# Side-chain swaps in a nanobody directed at leucine carboxyl methyltransferase 1

Target, eukaryotic leucine carboxyl methyltransferase 1: MLQKKIKNSTSKPCNKVQTTTYEAASSKYSAVLKGYYNDPFLKYFVQKVESRSPLINRGYYSRVVALRQYIDLFFKSLDNAELIQLVNIGAGLDTIFFWTSERYKNVNYYELDFHELLIEKTDIINNAEELKKFLKYEETNINDKKKPKGLIDCTNYKMLPFNLNECGSIEQKLIDHNFDFSLPTLFLCECVLIYLEIQSSDILINILSDIMKNTSCIIVYEQVSRCVYIYIRGI

Starting nanobody: QVQLVESGGGLVQSGDSLRLSCTASGRLFLFPYMGWYRQAPGKRRELVADINIFGKTNYADSVKGRFTISRDNTKDTVYLQMNSLKPEDTAVYYCNAKDLLDKEDYWGKGTQVTVSS

Predicted complex (target, then binder):
């Protein structure tokens, strides 16, 4: 397995990223329907149910289970941590939050993505009781919750609108939403960096490396180059 | 196909050091665990050390303080620095890689380490 950093050579409009996200969700669901792995949440994020070839199904299965294994291993490596943060950058319509929430209760989960996509994902979740039940709100006055209109902002799950092509502002975005740089954090980038400008991924990784004060890792999967990039700070 | 290629074995004197390396190829994703096992003549294969993808290590009691395992995820390579070698360390050393979901491990062909008195 080759672990070279991949340079993303293209700047893509938001609509193209959204189209790719729907295709990824559909392909993952084909693998689910064929029995490669279990994901009872993915059906809510798929508009058209289309069967894929066995090669494609196995590819997406391998991709999903690899990320699940790394998440499990990160949590097991930090077995005494009171709270772990998981930041999914460019998550699209993936279901990792739900899978993680079934397995771990000591996690604050963040999704960074383009605003229009987060609006659509929020709408899907709020219209499905099987998804909505995973959202945890603080016990306060009923009218004291200041949900961003159209976006999830819960104790355990926050959606942060972010222009992935302008990653220099990620530190301030995290500060504005009370992200804790001293907590152990796993950053995930699944097939998103190939859509960014050439220098954006290097800039993002360097910024995250500079600002985290505790154990952190970034996992990058890029389908084109087989690059998996893992960064550990503080251990 | 997955291949694990070891290097760095040899014949040394008691007290010497050796560094083993093992490079994995033929797989899209980093193995959650990589490590080293050894087998002396007439003995069962035993764990020497392993290291997970995040750098957490585990050592056999017999090598703690003398051996250090490390991993370079950018090269898909695991290393075993073996210091203060003893004749009891003489064995074939096998690179091992584990998936959390696979029922079977992956193994290298082994490299001979011989420590003379």
């Amino acid at each position: 397995m080759l672990q070279k950093k991949i340079k993303n050579s293209t700047s893509k409009p938001c609509n193209k990223v959204q189209t790719t996200t729907y295709e990824a969700a559909s392909s993952k669901y084909s693998a689910v329907l064929k029995g490669y792995y279990n994901d009872p949440f993915l059906k809510y994020f798929v508009q058209k149910v289309e069967s894929r070839s066995p090669l494609i199904n196995r590819g997406y299965y391998s991709r999903v289970v690899a990320l699940r294994q790394y998440i499990d291993l990160f949590f097991k490596s930090l077995d005494n941590a009171e709270l772990i943060q998981l930041v999914n950058i460019g998550a699209g319509l993936d279901t990792i939050f739900f899978w993680t929430s079934e397995r771990y209760k000591n996690v604050n989960y963040y999704e960074l993505d383009f605003h229009e996509l987060l609006i659509e994902k929020t709408d899907i979740i709020n219209n499905a009781e099987e998804l909505k039940k995973f959202l945890k709100y603080e016990e306060t006055n009923i009218n004291d919750k200041k949900k961003p209109k159209g976006l999830i902002d819960c104790t355990n799950y926050k959606m942060l609108p972010f222009n992935l092509n302008e990653c220099g502002s990620i530190e301030q975005k995290l500060i504005d939403h009370n992200f804790d740089f001293s907590l152990p954090t796993l950053f995930l980038c699944e097939c998103v960096l190939i859509y960014l400008e050439i220098q954006s991924s290097d800039i993002l990784i360097n910024i995250l490396s500079d600002i985290m004060k505790n154990t952190s890792c970034i996992i990058v999967y890029e389908q084109v180059s087989r690059c998996v990039y893992i960064y550990i700070r503080g251990i | 196909q997955v291949q694990l290629v070891e290097s760095g074995g040899g014949l040394v004197q008691s007290g010497d050091s050796l560094r083993l390396s093992c490079t994995a190829s033929g797989r899209l994703f980093l193995f959650p665990y990589m490590g080293w096992y050894r087998q002396a003549p007439g003995k069962r294969r035993e764990l020497v050390a392993d290291i997970n993808i995040f750098g957490k290590t585990n050592y056999a009691d017999s090598v703690k303080g003398r051996f250090t395992i490390s991993r370079d995820n950018t090269k898909d390579t695991v290393y075993l620095q073996m210091n203060s070698l003893k004749p009891e360390d003489t064995a074939v050393y096998y690179c091992n890689a584990k998936d959390l979901l696979d029922k079977e491990d992956y193994w290298g062909k082994g490299t001979q380490v011989t420590v003379s008195s």

The target site combines a helical face, from S62 to S77, with strand and loop residues between C217 and I232. The nanobody meets it with its three binding loops, CDR1, CDR2 and CDR3. Numbering is sequential along each chain and follows no antibody scheme.

All structures and binding outcomes are computed predictions, not measurements. Each mutant is compared with its parent, the best design so far, and every swap is in the binder.

## CDR1 with its neighboring loops

The first mutant combines L30→A in CDR1 with L100→V in CDR3. L30 touches target I230 and hydrogen-bonds through its backbone to target Y70, while L100 touches target Q69 and makes a similar bond to it. Predicted binding worsens. A30 keeps its bond but loses target I230, and V100 keeps its contact but loses its bond. The pose shifts, and the shorter side chains may leave it less well supported.

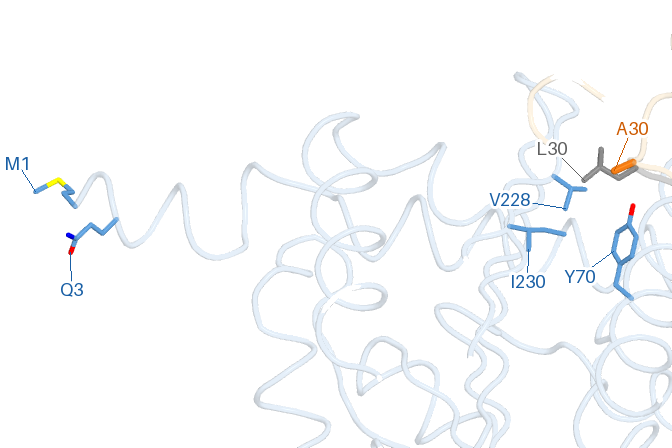
L30→A is shown near target Y70, V228 and I230, with the old side chain gray, the new one orange and target residues blue. Each close-up shows one of several predicted models, with close polar atoms joined by dashes; some don't hold up in repeat predictions, and the text doesn't count them.

The next mutant carries R27→M in CDR1 and I53→V in CDR2. R27 has no stable partner, and I53 lies against target Y70 and L73. Modeled engagement of the target intensifies, and this mutant becomes the parent. M27 also lacks a stable partner, while V53 exchanges target L73 for I230. In the shifted pose, binder L100 gains target A66 and Y70. Better seating may explain the gain, but neither swap is isolated.

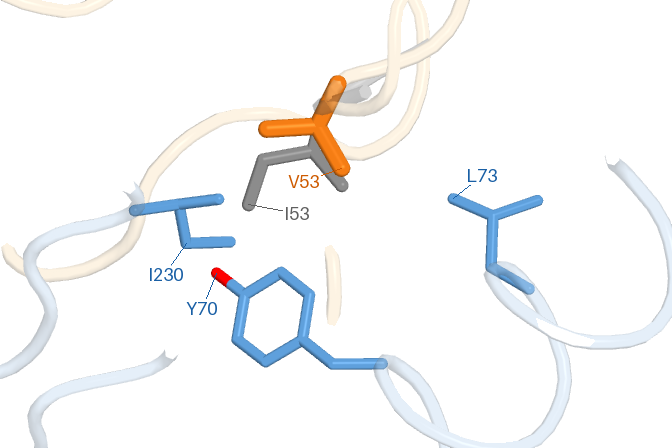
I53→V is shown with target Y70, L73 and I230.

L28→I, L30→I, F54→E and L101→F together span all three loops. In the parent, L28 pairs backbones with target C227, L30 touches target Y229 and I230, and L101 meets target S62 and V65. F54 sits in a pocket of target Y70, L73, F74, C217, I219 and I230. With these swaps, affinity is expected to fall sharply. The mutant cannot be placed reliably on the target. Burying a charged glutamate in a nonpolar pocket is a plausible cause, although the other swaps may contribute.

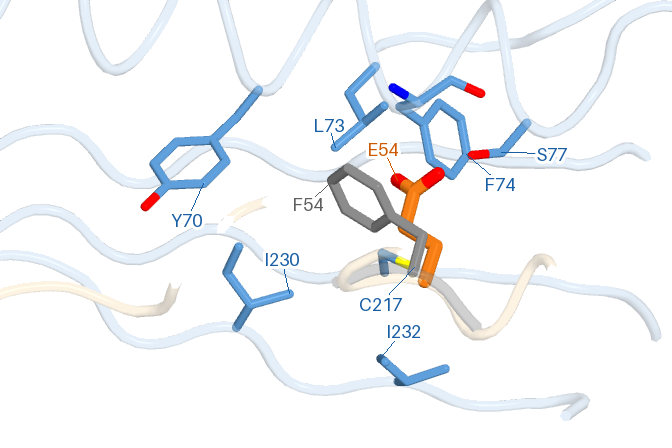
F54→E is overlaid on the parent's pose among target Y70, L73, F74, C217 and I230.

Another mutant joins L30→F, K56→N, L100→F and L101→H. L30 and L101 start with the contacts just described, L100 rests on target A66, Q69 and Y70, and K56 in CDR2 touches target S77 and forms a salt bridge with target D79. Under these swaps, the predicted interface becomes much weaker. F30 loses target Y70 and I230, and N56 loses the salt bridge. F100 adds target L73 and H101 bonds to target Y221, but binder F29 leaves target A66 and Y221. The added rings may push the binder into a poorer pose.

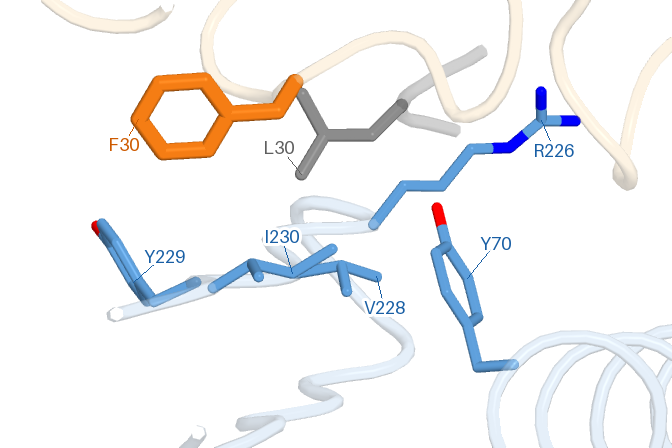
L30→F is shown with target Y70, Y229 and I230.

L30→G and L101→S remove the leucines that touch target Y229 and I230 and target S62 and V65, respectively. The computed verdict is worse binding. G30 retains only the backbone bond to target Y70, S101 has no lasting contact, and binder F29 again leaves target A66 and Y221. Lost nonpolar surface and a more flexible CDR1 could both play a part.

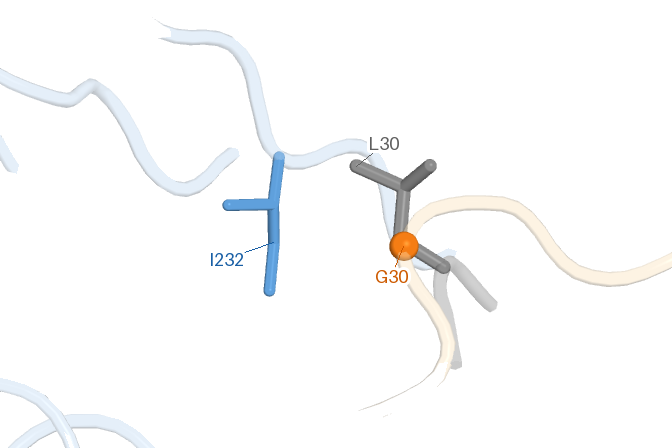
L30→G is shown near target I232, with the parent overlaid on the new pose.

L30→F is next paired with L100→V, replacing one leucine beside target Y229 and I230 and another beside target A66, Q69 and Y70. Predicted engagement wanes greatly. V100 keeps the same partners, and F30 loses target Y229. As the pose shifts, binder F54 loses target Y70 and I219, which suggests that the swaps disturb the CDR2 pocket from a distance.

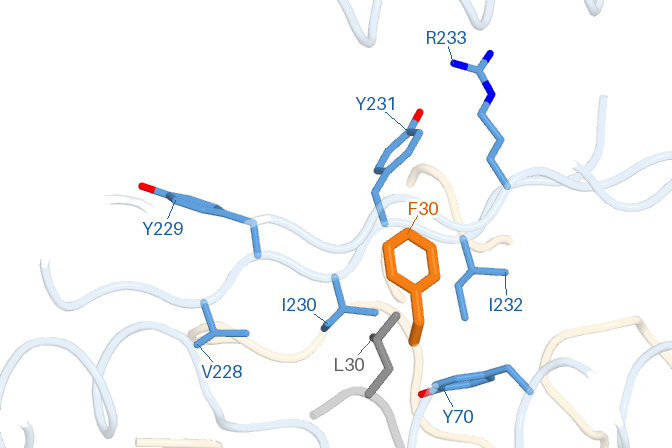
L30→F is shown beside target Y70 and the stretch from V228 to R233.

## The aromatic residues of CDR1 and CDR2 and their surroundings

Y33→G and F54→L replace a CDR1 ring resting on target L73 and the CDR2 ring that fills the pocket between helix and strands. Affinity is predicted to decrease steeply, and no dependable pose emerges. Leucine is nonpolar but may fill the pocket less well than phenylalanine. Its effect cannot be separated from the loss of Y33.

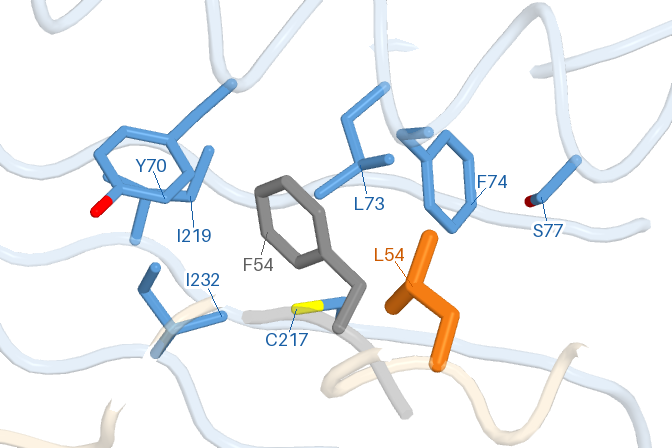
F54→L is shown among target Y70, L73, F74, C217 and I219.

L30→F and P32→L both lie in CDR1, where L30 contacts target Y70, Y229 and I230 and P32 only grazes target L73. Under this pair, the modeled interface becomes far weaker. The mutant's placement is uncertain, so contacts offer no explanation. Added bulk and the loss of proline's rigidity might distort the loop.

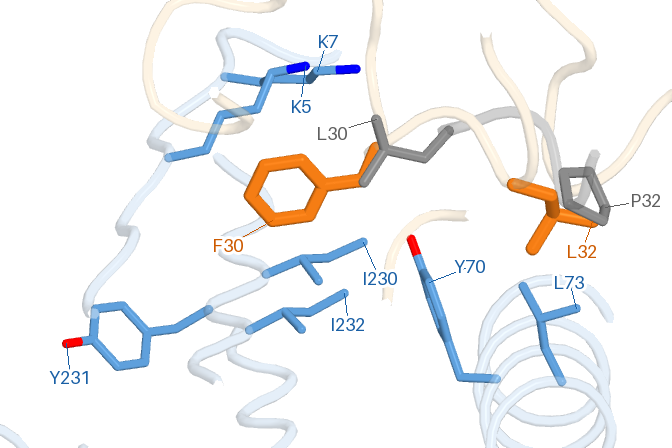
L30→F and P32→L are shown with target Y70, L73 and I230.

F29→L and L30→W alter adjacent residues. F29 nestles against target A66, Y221 and V228, and L30 against target Y229 and I230. The verdict is much worse predicted binding. L29 makes no consistent contact, while W30 leaves its predecessor's side-chain partners and leans on target Y70, keeping the backbone bond. Leucine may be too small for position 29, tryptophan too large for position 30, or both.

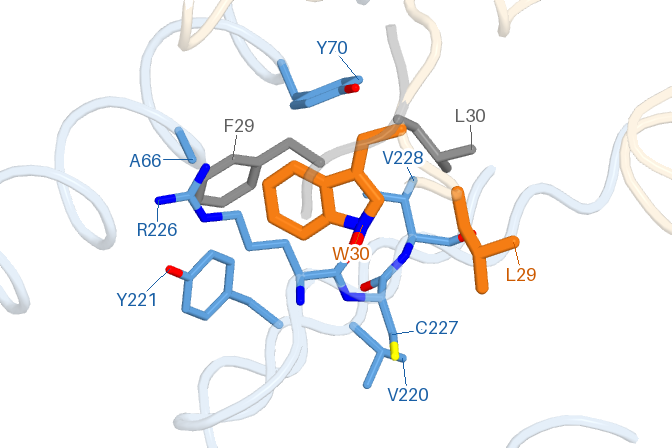
F29→L and L30→W are shown with target A66, Y70, Y221 and V228.

## CDR2 and CDR3 along the helical face

The following mutant combines L30→A, N52→Q, V53→I and L100→V. N52 touches target L73 and bonds to target S77, and V53 meets target Y70 and I230. L30 still lies on target Y229 and I230, and L100 on target A66, Q69 and Y70. Computed engagement intensifies, and all four swaps pass into the new parent.

Q52 now bonds to the backbone of target L73, I53 spans target Y70, L73 and I230, and binder K56 gains a bond to the backbone of target K76. A30 keeps only its backbone bond, and V100 touches target V65 and A66. This design differs from the unfavorable first mutant only by M27 and Q52, so the value of A30 and V100 appears to depend on the surrounding sequence.

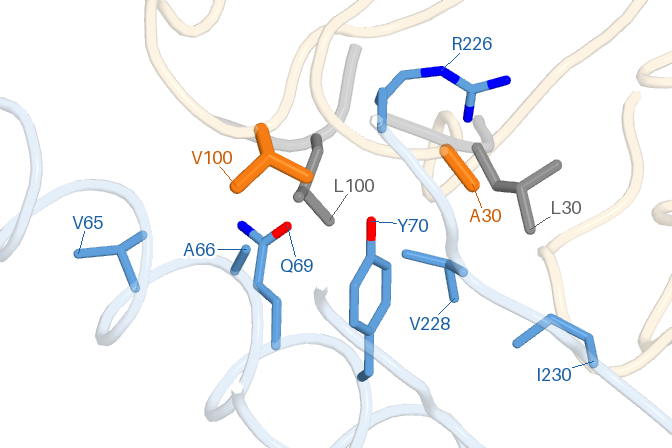
L30→A and L100→V are shown with target V65, A66, Q69, Y70 and I230.

M27→R and Q52→D change a methionine that brushes target R226 and the glutamine bonded to target L73. Affinity is expected to drop substantially. Neither new residue holds a contact, binder K56 loses its bond to target K76, and binder V100 loses target V65 and A66. Aspartate is shorter than glutamine and cannot donate a hydrogen bond to a backbone carbonyl, which may account for part of the loss.

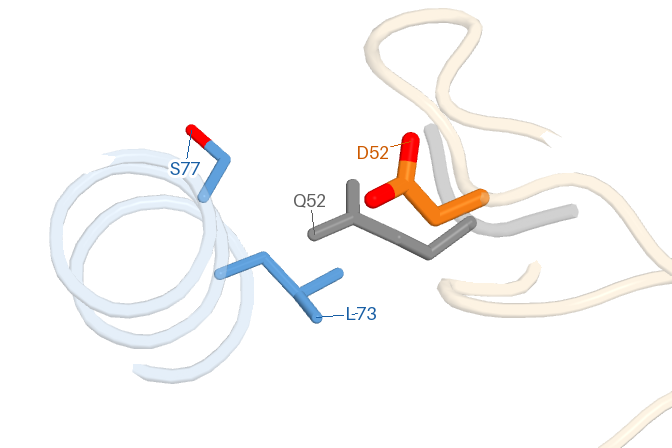
Q52→D is shown with target L73 and S77.

K56→L and L101→F act at opposite ends of the helical face. K56 bonds to target K76 and pairs with target D79, while L101 now touches only target S62. Under these swaps, the predicted interface becomes stronger, and the mutant becomes the parent. L56 gives up the polar links and rests against target K76, and F101 covers target S62, V65 and A66. Binder Y33 gains a hydrogen bond to target K76, and binder L28 a backbone bond to target V228. Broader nonpolar contact and these bonds probably outweigh the lost salt bridge, though neither swap can be credited alone.

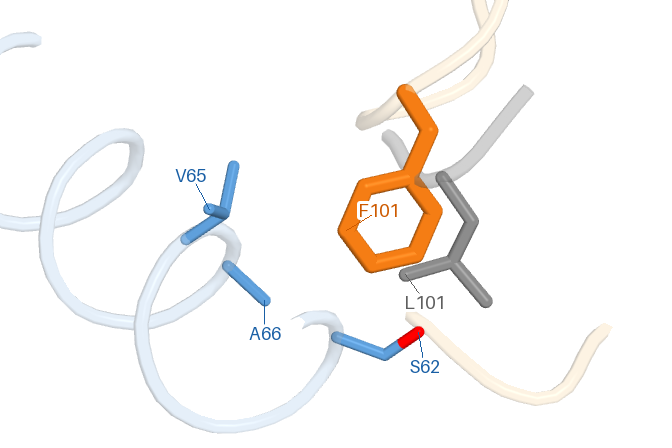
L101→F is shown with target S62, V65 and A66.

## Where the helical face meets the strands

F29→Y and Q52→N modify a ring surrounded by target S62, A66, Y221, C227 and V228, and the glutamine at target L73. Predicted binding worsens. Y29 bonds to target S62 and the backbone of target R63 but leaves Y221, C227 and V228. N52 bonds to target S77 instead of L73, and binder L28 loses its bond to target V228. The new hydroxyl may draw CDR1 toward the helix at the expense of the strands.

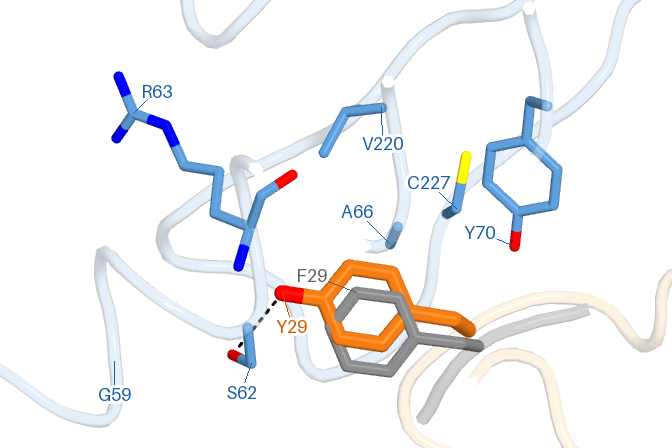
F29→Y is shown with target S62, R63, A66 and C227.

L28→D and F54→Y replace the leucine whose backbone pairs with target C227 and V228 and the ring enclosed by target Y70, L73, F74, C217, I219 and I230. Modeled engagement wanes severely, and no reliable pose is found. The pocket may offer no partner for a buried hydroxyl, and a charge at position 28 could also unsettle the backbone pairing.

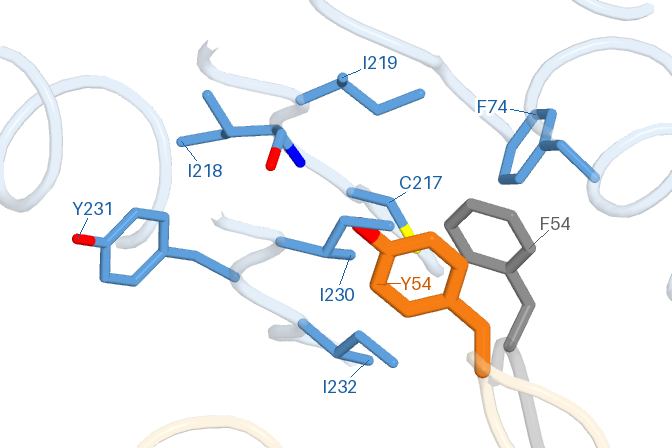
F54→Y is overlaid on the parent's pose among target F74, C217, I219 and I230.

## The whole interface

The best design is the parent that acquires K56→L and L101→F. It also carries R27→M, L30→A, N52→Q and L100→V, with position 53 back at isoleucine. Its interface is modeled with confidence, and its predicted binding is far better than that of the start.

Final nanobody: QVQLVESGGGLVQSGDSLRLSCTASGMLFAFPYMGWYRQAPGKRRELVADIQIFGLTNYADSVKGRFTISRDNTKDTVYLQMNSLKPEDTAVYYCNAKDVFDKEDYWGKGTQVTVSS

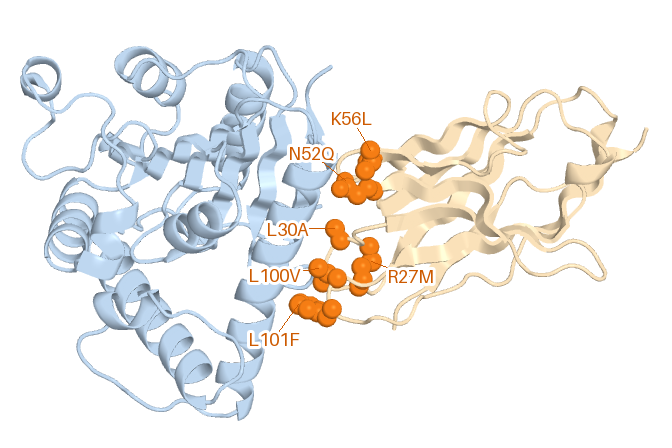
The final complex is shown with the target pale blue, the binder pale orange and side chains that differ from the start as orange spheres.

The predictions favor a largely nonpolar interface built on binder F54, in the pocket between helix and strands, and binder F29, between target A66 and Y221. Binder L28 pairs with the target backbone, I53 covers target I230, and P32 and Y33 meet target L73. Along the helix, the favored combination is a hydrogen-bonding glutamine at binder position 52, leucine at 56, a compact aliphatic residue at 100 and phenylalanine at 101. In the binder's framework, D76 adds a salt bridge to target R226.

Binder position 30 accepts alanine or leucine depending on context, whereas every mutant with an aromatic ring there fares far worse. The predictions also disfavor replacing F29 or F54, even with leucine or tyrosine, and shortening Q52. Because every mutant carries several swaps, these preferences are inferences from combinations.